# Reworking a minibinder for a DUF4431 domain-containing protein

The starting design is an 80-residue minibinder that lays one of its strands alongside a strand of its target, a DUF4431 domain-containing protein from Alphaproteobacteria.

Target sequence: MVTKSIAGLVLAGALLSSSAYADDHGGLPDQSVLPSDVVKVSDVVPMMGEHWANPANLPLGPIYCVHEGKVVCIEYMMSQEDFMNGTSWTDLSGLTDLPSINHVDLTFEAEGHEGYEIPHYDLHIYFISPEDKKQIK

Starting binder: MSIEVVEDSRGDPVAVLTDDDGDRYAAAYRTRRGEPFIRRNSDLLEELRENIDSIDLSGLSPEEREFVELALDAYRELLA

A model of the two together, with the target as the first chain:
């Protein structure tokens, strides 16, 4: 009698704690895991989705690409001038428990763009395939 | 709708809007020439159509208010 009751309580406790957060380390991070100081910076940009960032970290980043509520990439922006001057970027911040990197784009923006109006490189770390990113419109 | 000003990694101001649902937007940046640069964010523009003239600026310093007022004037021109 008593032993069954104790076992029942342990099992109930285990079930409650089996909200297996396990580690969704194979899936894309949910937008809700972004820190509260990360805000929406833009509407959908093709291949990237919405841009979300902590404004205090701009223009460098991290900038999070959000598509359908999931983080599909992380972006950093580094000026051409800083590259030429030998700047190093180390310990760049981002999310923990990221999925595998699918591919990385390093692209040069000779004229700059909205939000960073000088020549710079965009480093995009994608967690989705090139085929899947091309579907983001 | 409320607005605050934060500094980016270069020390330049960024205006952050929070709508009544608690959604937050990076709404304006300072350009290299010192002018506010506004973002085109369709959700933000929809909120501003109804609320731009009622945003409470009382929490801003004089310098922050100057930046924000220039940014809101740019939004009024865009929305016109």
């Amino acid at each position: 009698m008593v032993t069954k009751s104790i076992a029942g309580l342990v099992l109930a406790g285990a079930l409650l704690s089996s909200s297996a957060y396990a580690d969704d380390h194979g899936g894309l991070p949910d937008q809700s895991v972004l820190p509260s100081d990360v805000v929406k910076v833009s509407d959908v940009v093709p291949m990237m989705g919405e841009h979300w960032a902590n404004p205090a970290n701009l223009p460098l980043g991290p900038i999070y690409c959000v598509h359908e509520g999931k983080v599909v990439c992380i972006e950093y922006m580094m000026s051409q001038e800083d590259f030429m001057n030998g700047t190093s970027w180390t310990d760049l911040s981002g999310l923990t428990d990221l999925p595998s990197i699918n591919h990385v784009d390093l692209t040069f923006e000779a004229e700059g763009h909205e939000g960073y109006e000088i020549p710079h490189y965009d480093l995009h770390i994608y967690f989705i395939s090139p085929e899947d990113k091309k579907q983001i419109k | 709708m409320s607005i605050e000003v934060v500094e980016d990694s270069r020390g330049d101001p960024v205006a952050v809007l929070t709508d009544d649902d608690g959604d937050r937007y990076a709404a304006a940046y300072r350009t290299r020439r010192g002018e506010p640069f506004i973002r085109r964010n369709s959700d933000l523009l929809e909120e501003l159509r109804e609320n731009i003239d009622s945003i409470d600026l009382s929490g801003l310093s004089p310098e922050e208010r100057e930046f924000v007022e220039l940014a809101l004037d740019a939004y009024r021109e865009l929305l016109a």

Binder residues R24 and A26 form backbone hydrogen bonds with target K40, which also meets binder Y25, N41 and D43. Nearby, binder V6, D8, S9, R10 and V14 cover the target stretch from P55 to P59, while binder F37 and R32 reach a target loop at E114 and I118.

All structures and effects here are computed rather than measured, with each outcome resting on a model's assessment of the predicted interface. Each candidate makes one replacement in the reference, the best design so far.

## D8Y

Binder D8, in the first strand, rests against target L58. What does a tyrosine do here?

Prediction: D8Y is predicted to weaken binding. The model finds no reliable placement for this candidate, so crowding by the ring is only a possible cause.

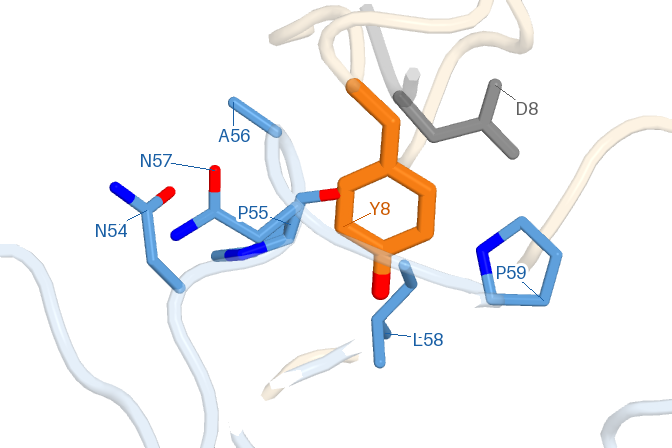
D8Y overlaid on the reference pose near target P55 and L58, with the old side chain gray, the new one orange and target residues blue. Throughout, dashed lines are the polar contacts of just the one model drawn; a bond that most other predictions lack is treated as absent in the text.

## R10F

Binder loop residue R10 lies against target P59. How does phenylalanine compare?

Prediction: The replacement is predicted to weaken binding, and the pose becomes uncertain. Aromatic rings often stack on proline, but this loop may need arginine's flexibility or polar tip.

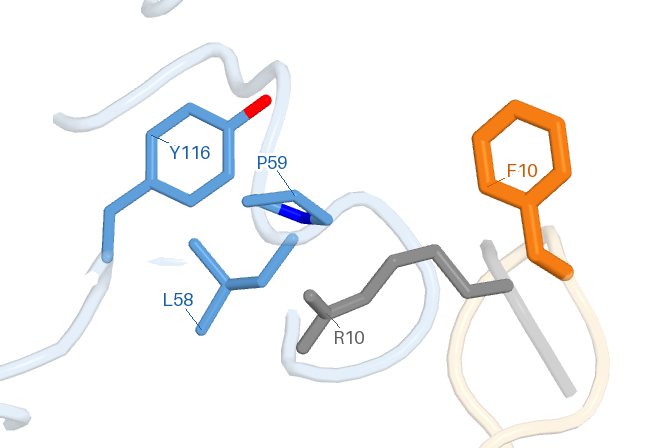
R10F overlaid on the reference pose beside target L58, P59 and Y116.

## D8E

Glutamate keeps the charge of binder D8 and adds a carbon. How does it fare beside target L58?

Prediction: Even this modest change is predicted to weaken binding, with no dependable pose. Taken with D8Y, it hints that extra length is unwelcome.

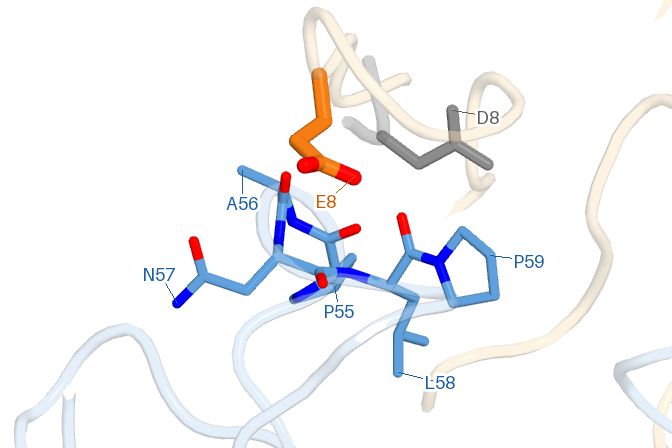
D8E superimposed on the reference pose along target P55 to P59.

## D43Y

Binder D43, in the first helix, forms a salt bridge with target K40. What happens with tyrosine?

Prediction: Binding is predicted to weaken. The new contacts are unclear, but a neutral side chain cannot keep the charge pair, which is the likely cost.

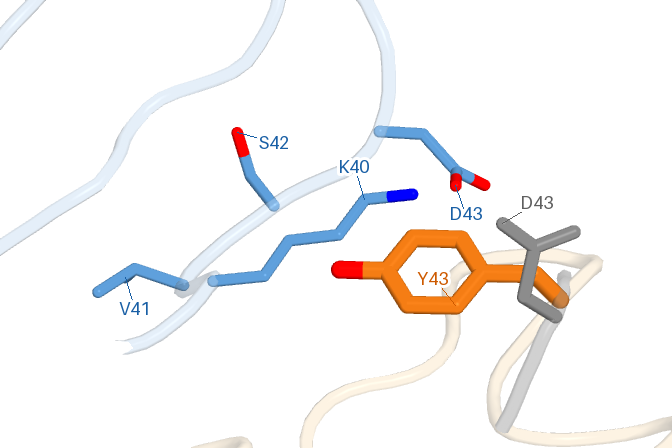
Binder D43Y overlaid on the reference pose near target K40 to D43.

## A26D

In the third strand, binder A26 pairs with the backbone of target K40 and touches target V41. Does aspartate suit this spot?

Prediction: A26D is predicted to weaken binding and cannot be placed with confidence. Burying a charge against valine is probably costly.

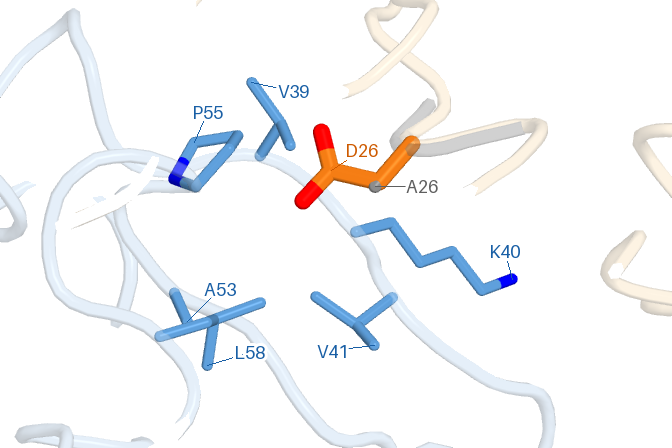
A26D set on the reference pose near target V39, K40, V41 and L58.

## S9F

Binder loop residue S9 hydrogen-bonds to the backbone of target A56 and L58 and touches target N57. What does phenylalanine change?

Prediction: It is predicted to weaken binding, leaving the pose unresolved. A rigid ring may hinder the close approach of the backbones.

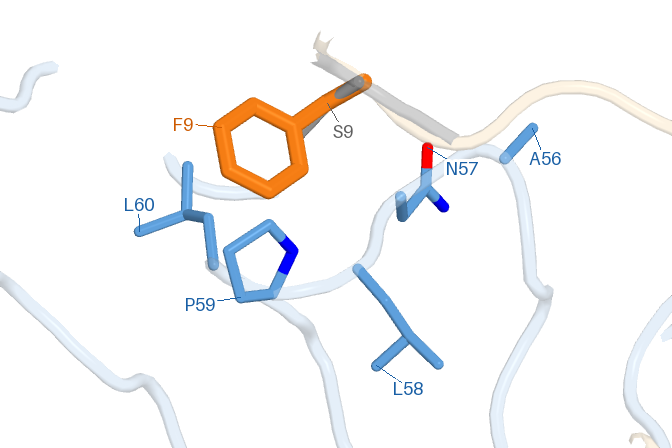
S9F overlaid on the reference pose along target A56 to L60.

## N41K

Binder N41 sits in a loop against target K40. How does lysine do there?

Prediction: Lysine is predicted to weaken binding. No trustworthy pose emerges, though repulsion from target K40 is a plausible cause. The starting design is still the reference.

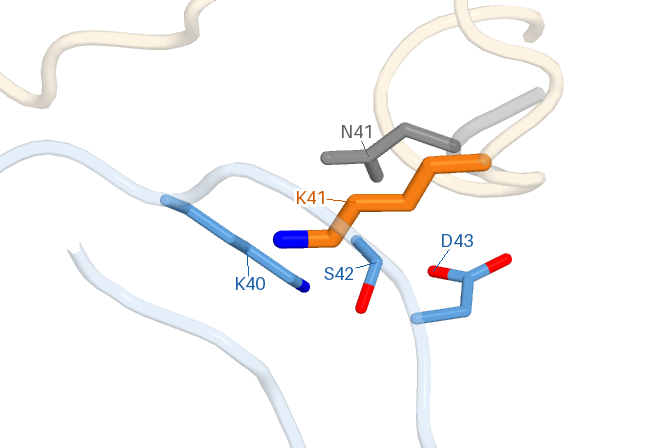
N41K superimposed on the reference pose beside target K40, S42 and D43.

## A26L

Binder A26 bonds to the backbone of target K40 and offers target V41 a methyl group. What if it becomes leucine?

Prediction: A26L is predicted to strengthen binding greatly and becomes the reference. Leucine keeps the same partners, while binder R39 shifts its packing from target V41 to E114. The larger nonpolar side chain probably fills the space beside V41 more completely.

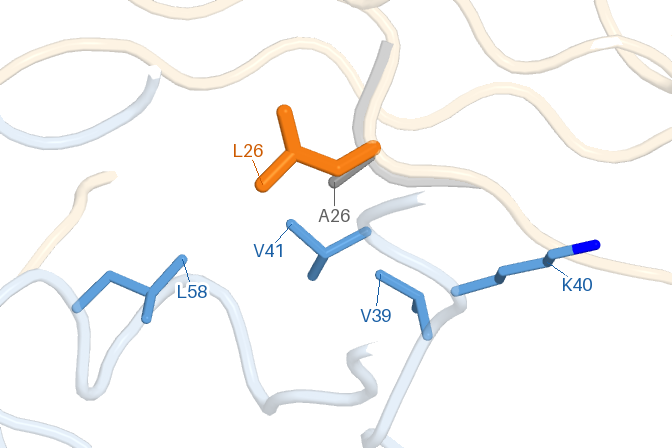
A26L among target V39, K40, V41 and L58.

## I38V

Binder I38, in the fourth strand, only grazes target E114. Does trimming it to valine matter?

Prediction: Binding is predicted to stay about the same, so the reference keeps isoleucine. Valine makes equally faint contact, suggesting a peripheral position.

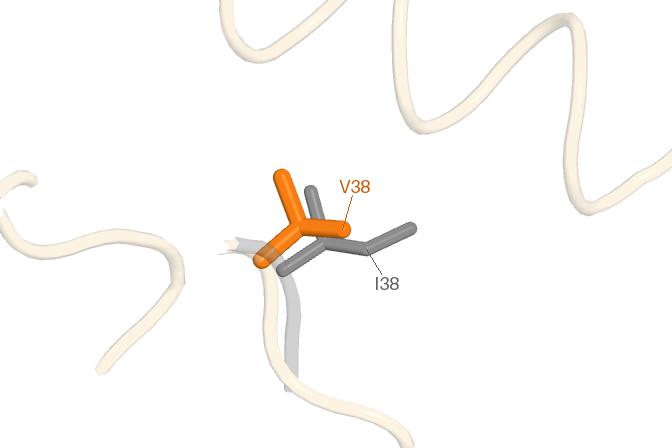
I38V, with no target residue close enough to be drawn.

## R39I

Binder R39, also in the fourth strand, hydrogen-bonds to the backbone of target V41 and lies against target E114. What does isoleucine do?

Prediction: R39I is predicted to weaken binding. Isoleucine merely brushes those residues, and probably suffers from its shorter reach and lack of a side-chain hydrogen-bond donor.

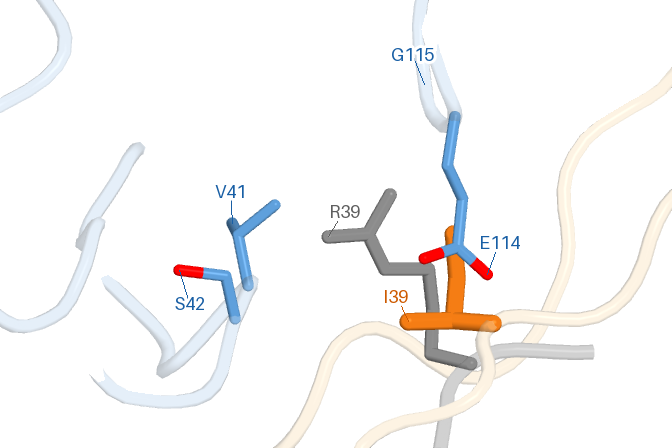
R39I near target V41, S42, E114 and G115.

## F37K

On the same strand, binder F37 rests against target E114. How does lysine compare?

Prediction: The replacement is predicted to strengthen binding and joins A26L in the reference. Binder K37 forms a salt bridge with target E117, suggesting that this acidic loop prefers a positive charge to a nonpolar ring.

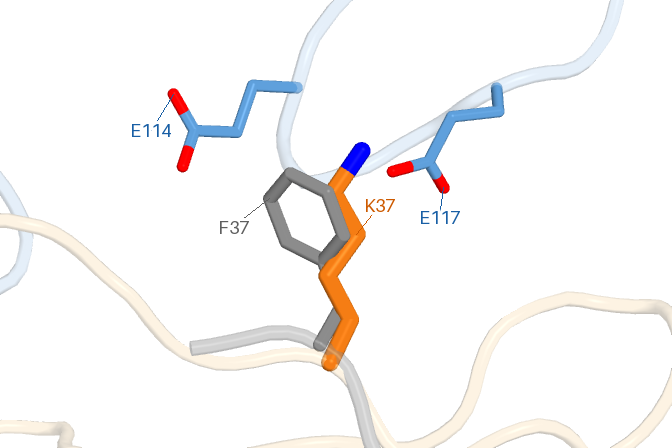
F37K beside target E114 and E117.

## N41I

In the current reference, binder N41 touches target S42 and hydrogen-bonds to its backbone. What happens with isoleucine?

Prediction: N41I is predicted to strengthen binding and is carried forward. The hydrogen bond goes, but isoleucine lies across target K40, V41 and S42. Broader packing appears to outweigh the loss.

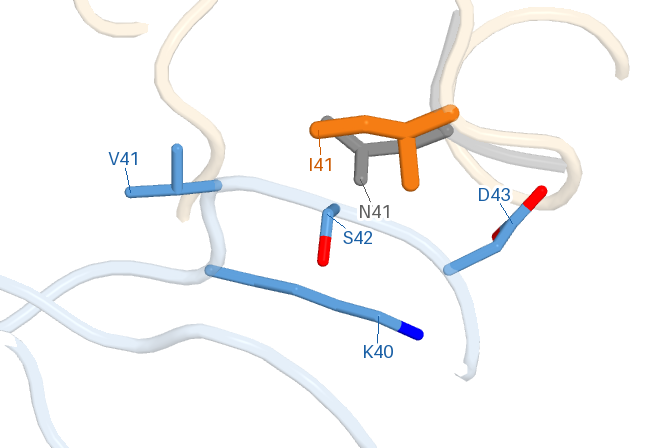
N41I alongside target K40, V41, S42 and D43.

## R39H

Binder R39 now touches target V41 and E114 and hydrogen-bonds to the backbone of each. How does histidine fare?

Prediction: Histidine is predicted to weaken binding. It still bonds to the V41 backbone, and it touches and bonds to E114, but the E114 backbone bond and V41 packing are lost. Arginine's length may bridge these target segments better.

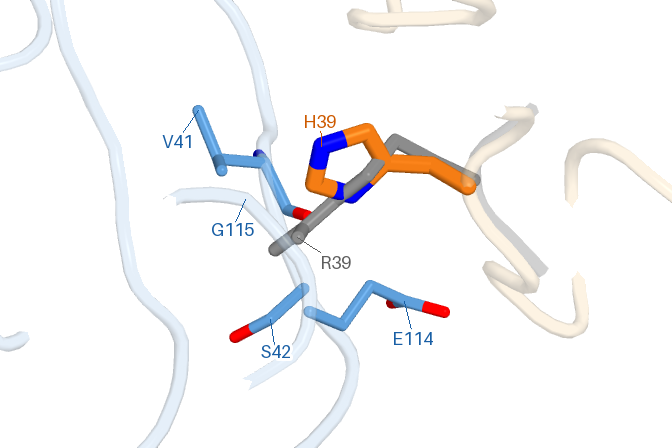
R39H with target V41, S42, E114 and G115.

## Y25L

Binder Y25, in the third strand, lies against target K40. What follows from a change to leucine?

Prediction: Y25L is predicted to weaken binding sharply, and no credible pose remains. A flat ring may support the lysine's long chain in a way that branched leucine cannot.

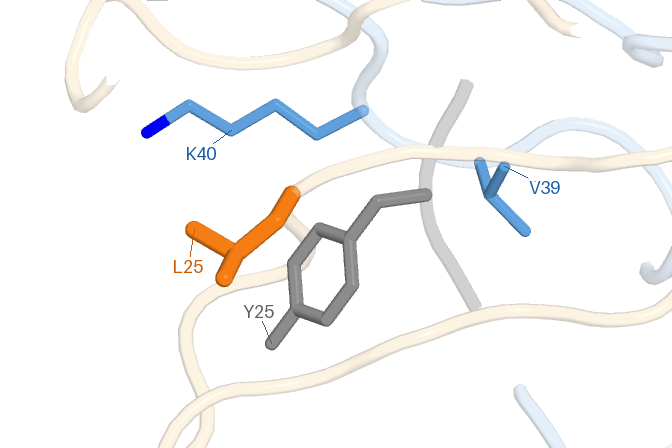
Y25L near target V39 and K40.

## I41S

Binder I41 spans target K40, V41 and S42. How does a small, polar serine compare?

Prediction: Serine is predicted to weaken binding. It keeps only the S42 contact, so lost packing is the likely reason. The salt bridge from binder K37 to target E117, absent in the current reference, reappears without making up the difference.

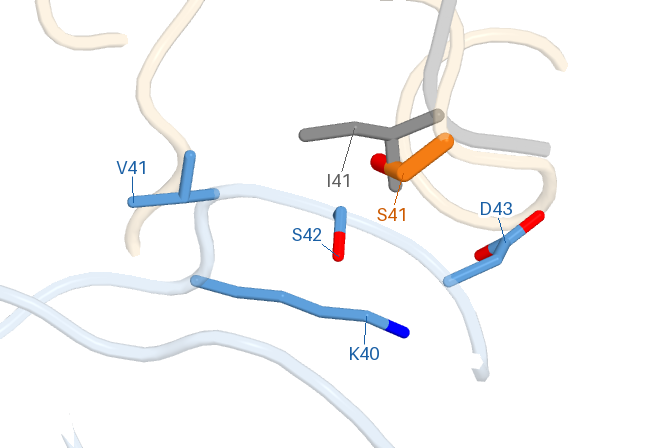
I41S beside target K40 to D43.

## Y25N

What if binder Y25, which flanks target K40, becomes asparagine?

Prediction: This is predicted to weaken binding greatly. Asparagine scarcely reaches target V39 and K40. Elsewhere, binder Y29 and I41 lose their packing against target E117 and S42 respectively, and binder R32 loses a salt bridge to target E81, although binder K37 regains its bridge to E117. Together with Y25L, this suggests that tyrosine helps seat the whole interface.

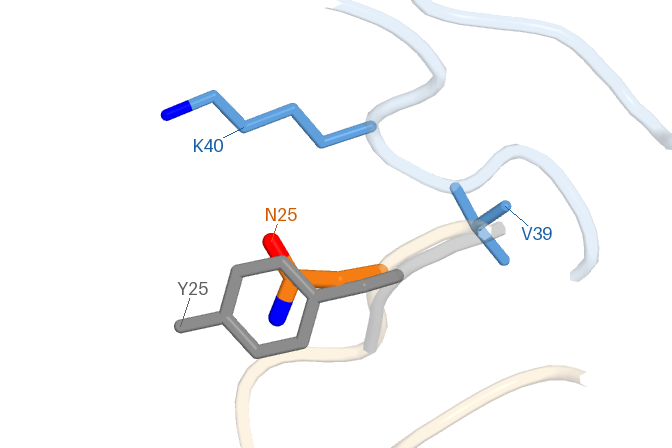
Y25N next to target V39 and K40.

## S9E

Binder S9 hydrogen-bonds to the backbone of target A56 and L58. What does glutamate do here?

Prediction: S9E is predicted to leave binding essentially unchanged, and serine stays. Glutamate preserves the backbone pairing, touches target L58 and P59, and bonds to the backbone of target L60. These additions bring no clear gain, perhaps because the pairing matters most and a flexible side chain leaves it intact.

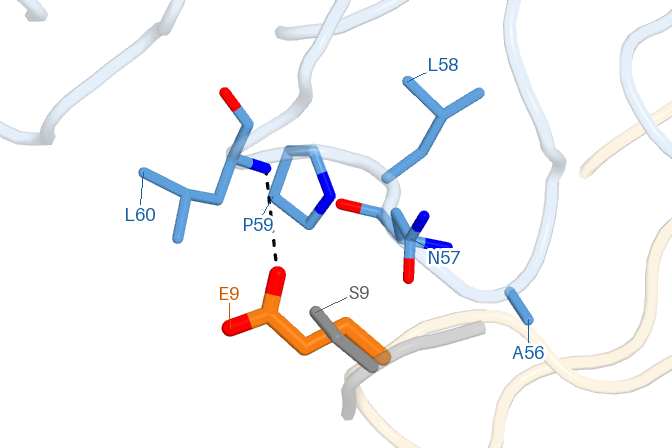
S9E along target A56 to L60.

## D8N

Binder D8 now only skims target P55, A56 and L58. Does neutral asparagine make a difference?

Prediction: Predicted binding holds about level, with the same light contacts, and aspartate is retained. Size may matter more than charge here, although the larger replacements were tested on a different reference.

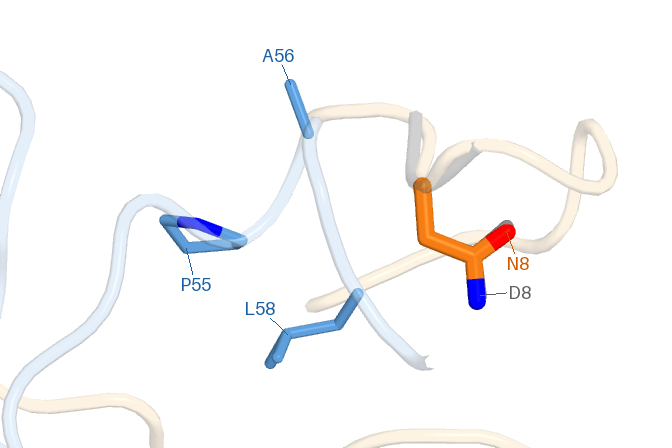
D8N near target P55, A56 and L58.

## V16Y

Binder V16, in the second strand, makes glancing contact with target V39 and P55. What happens with tyrosine?

Prediction: V16Y is predicted to weaken binding severely. With no reliable pose, contacts cannot explain the result, though the ring might crowd the interface or disturb the binder's fold.

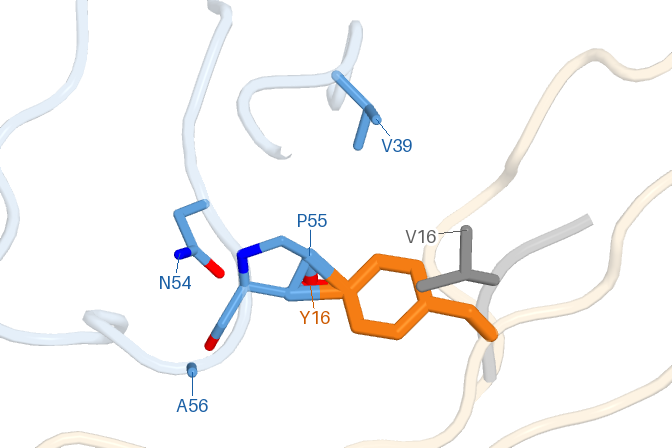
V16Y near target V39, N54, P55 and A56.

## The design with A26L, F37K and N41I

The best design overall carries A26L, F37K and N41I. It is predicted to bind far more strongly than the start, and its interface is modelled with confidence.

Final binder: MSIEVVEDSRGDPVAVLTDDDGDRYLAAYRTRRGEPKIRRISDLLEELRENIDSIDLSGLSPEEREFVELALDAYRELLA

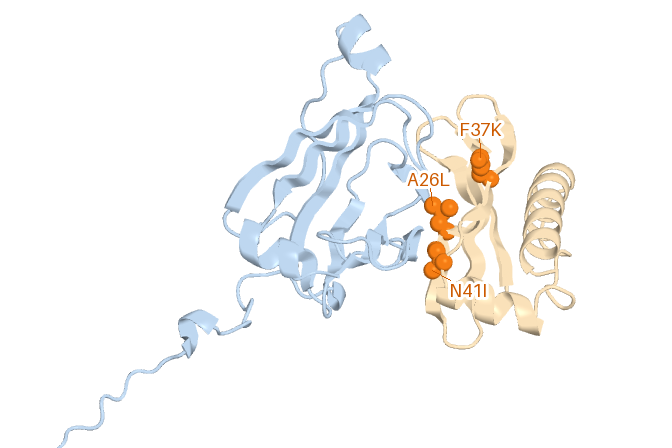
The final complex, with the target pale blue, the binder pale orange and the side chains changed by A26L, F37K and N41I as orange spheres.

## What this target wants from a binder

The predictions favor a binder built around the target strand from V39 to S42. Binder positions 24 and 26 supply backbone pairing, with nonpolar leucine at 26 and isoleucine at 41 covering target V41. Target K40 is best served by binder Y25 alongside it and a negative charge at binder position 43.

Toward the target's acidic loop, the predictions favor long, positive side chains. Binder R39 links target V41 to E114, and lysine outperforms phenylalanine at binder position 37, although its salt bridge comes and goes and is absent from the final model. Near target P55 to P59, the preferred binder keeps its backbone bonds at position 9, with serine or glutamate, and retains R10.

The binder changes to avoid, on these predictions, are aromatic bulk at 8, 9, 10 or 16, glutamate at 8, aspartate at 26, and lysine or serine at 41. Shortening R39 or giving up the D43 salt bridge is also disfavored, and both replacements of Y25 carry a large predicted cost.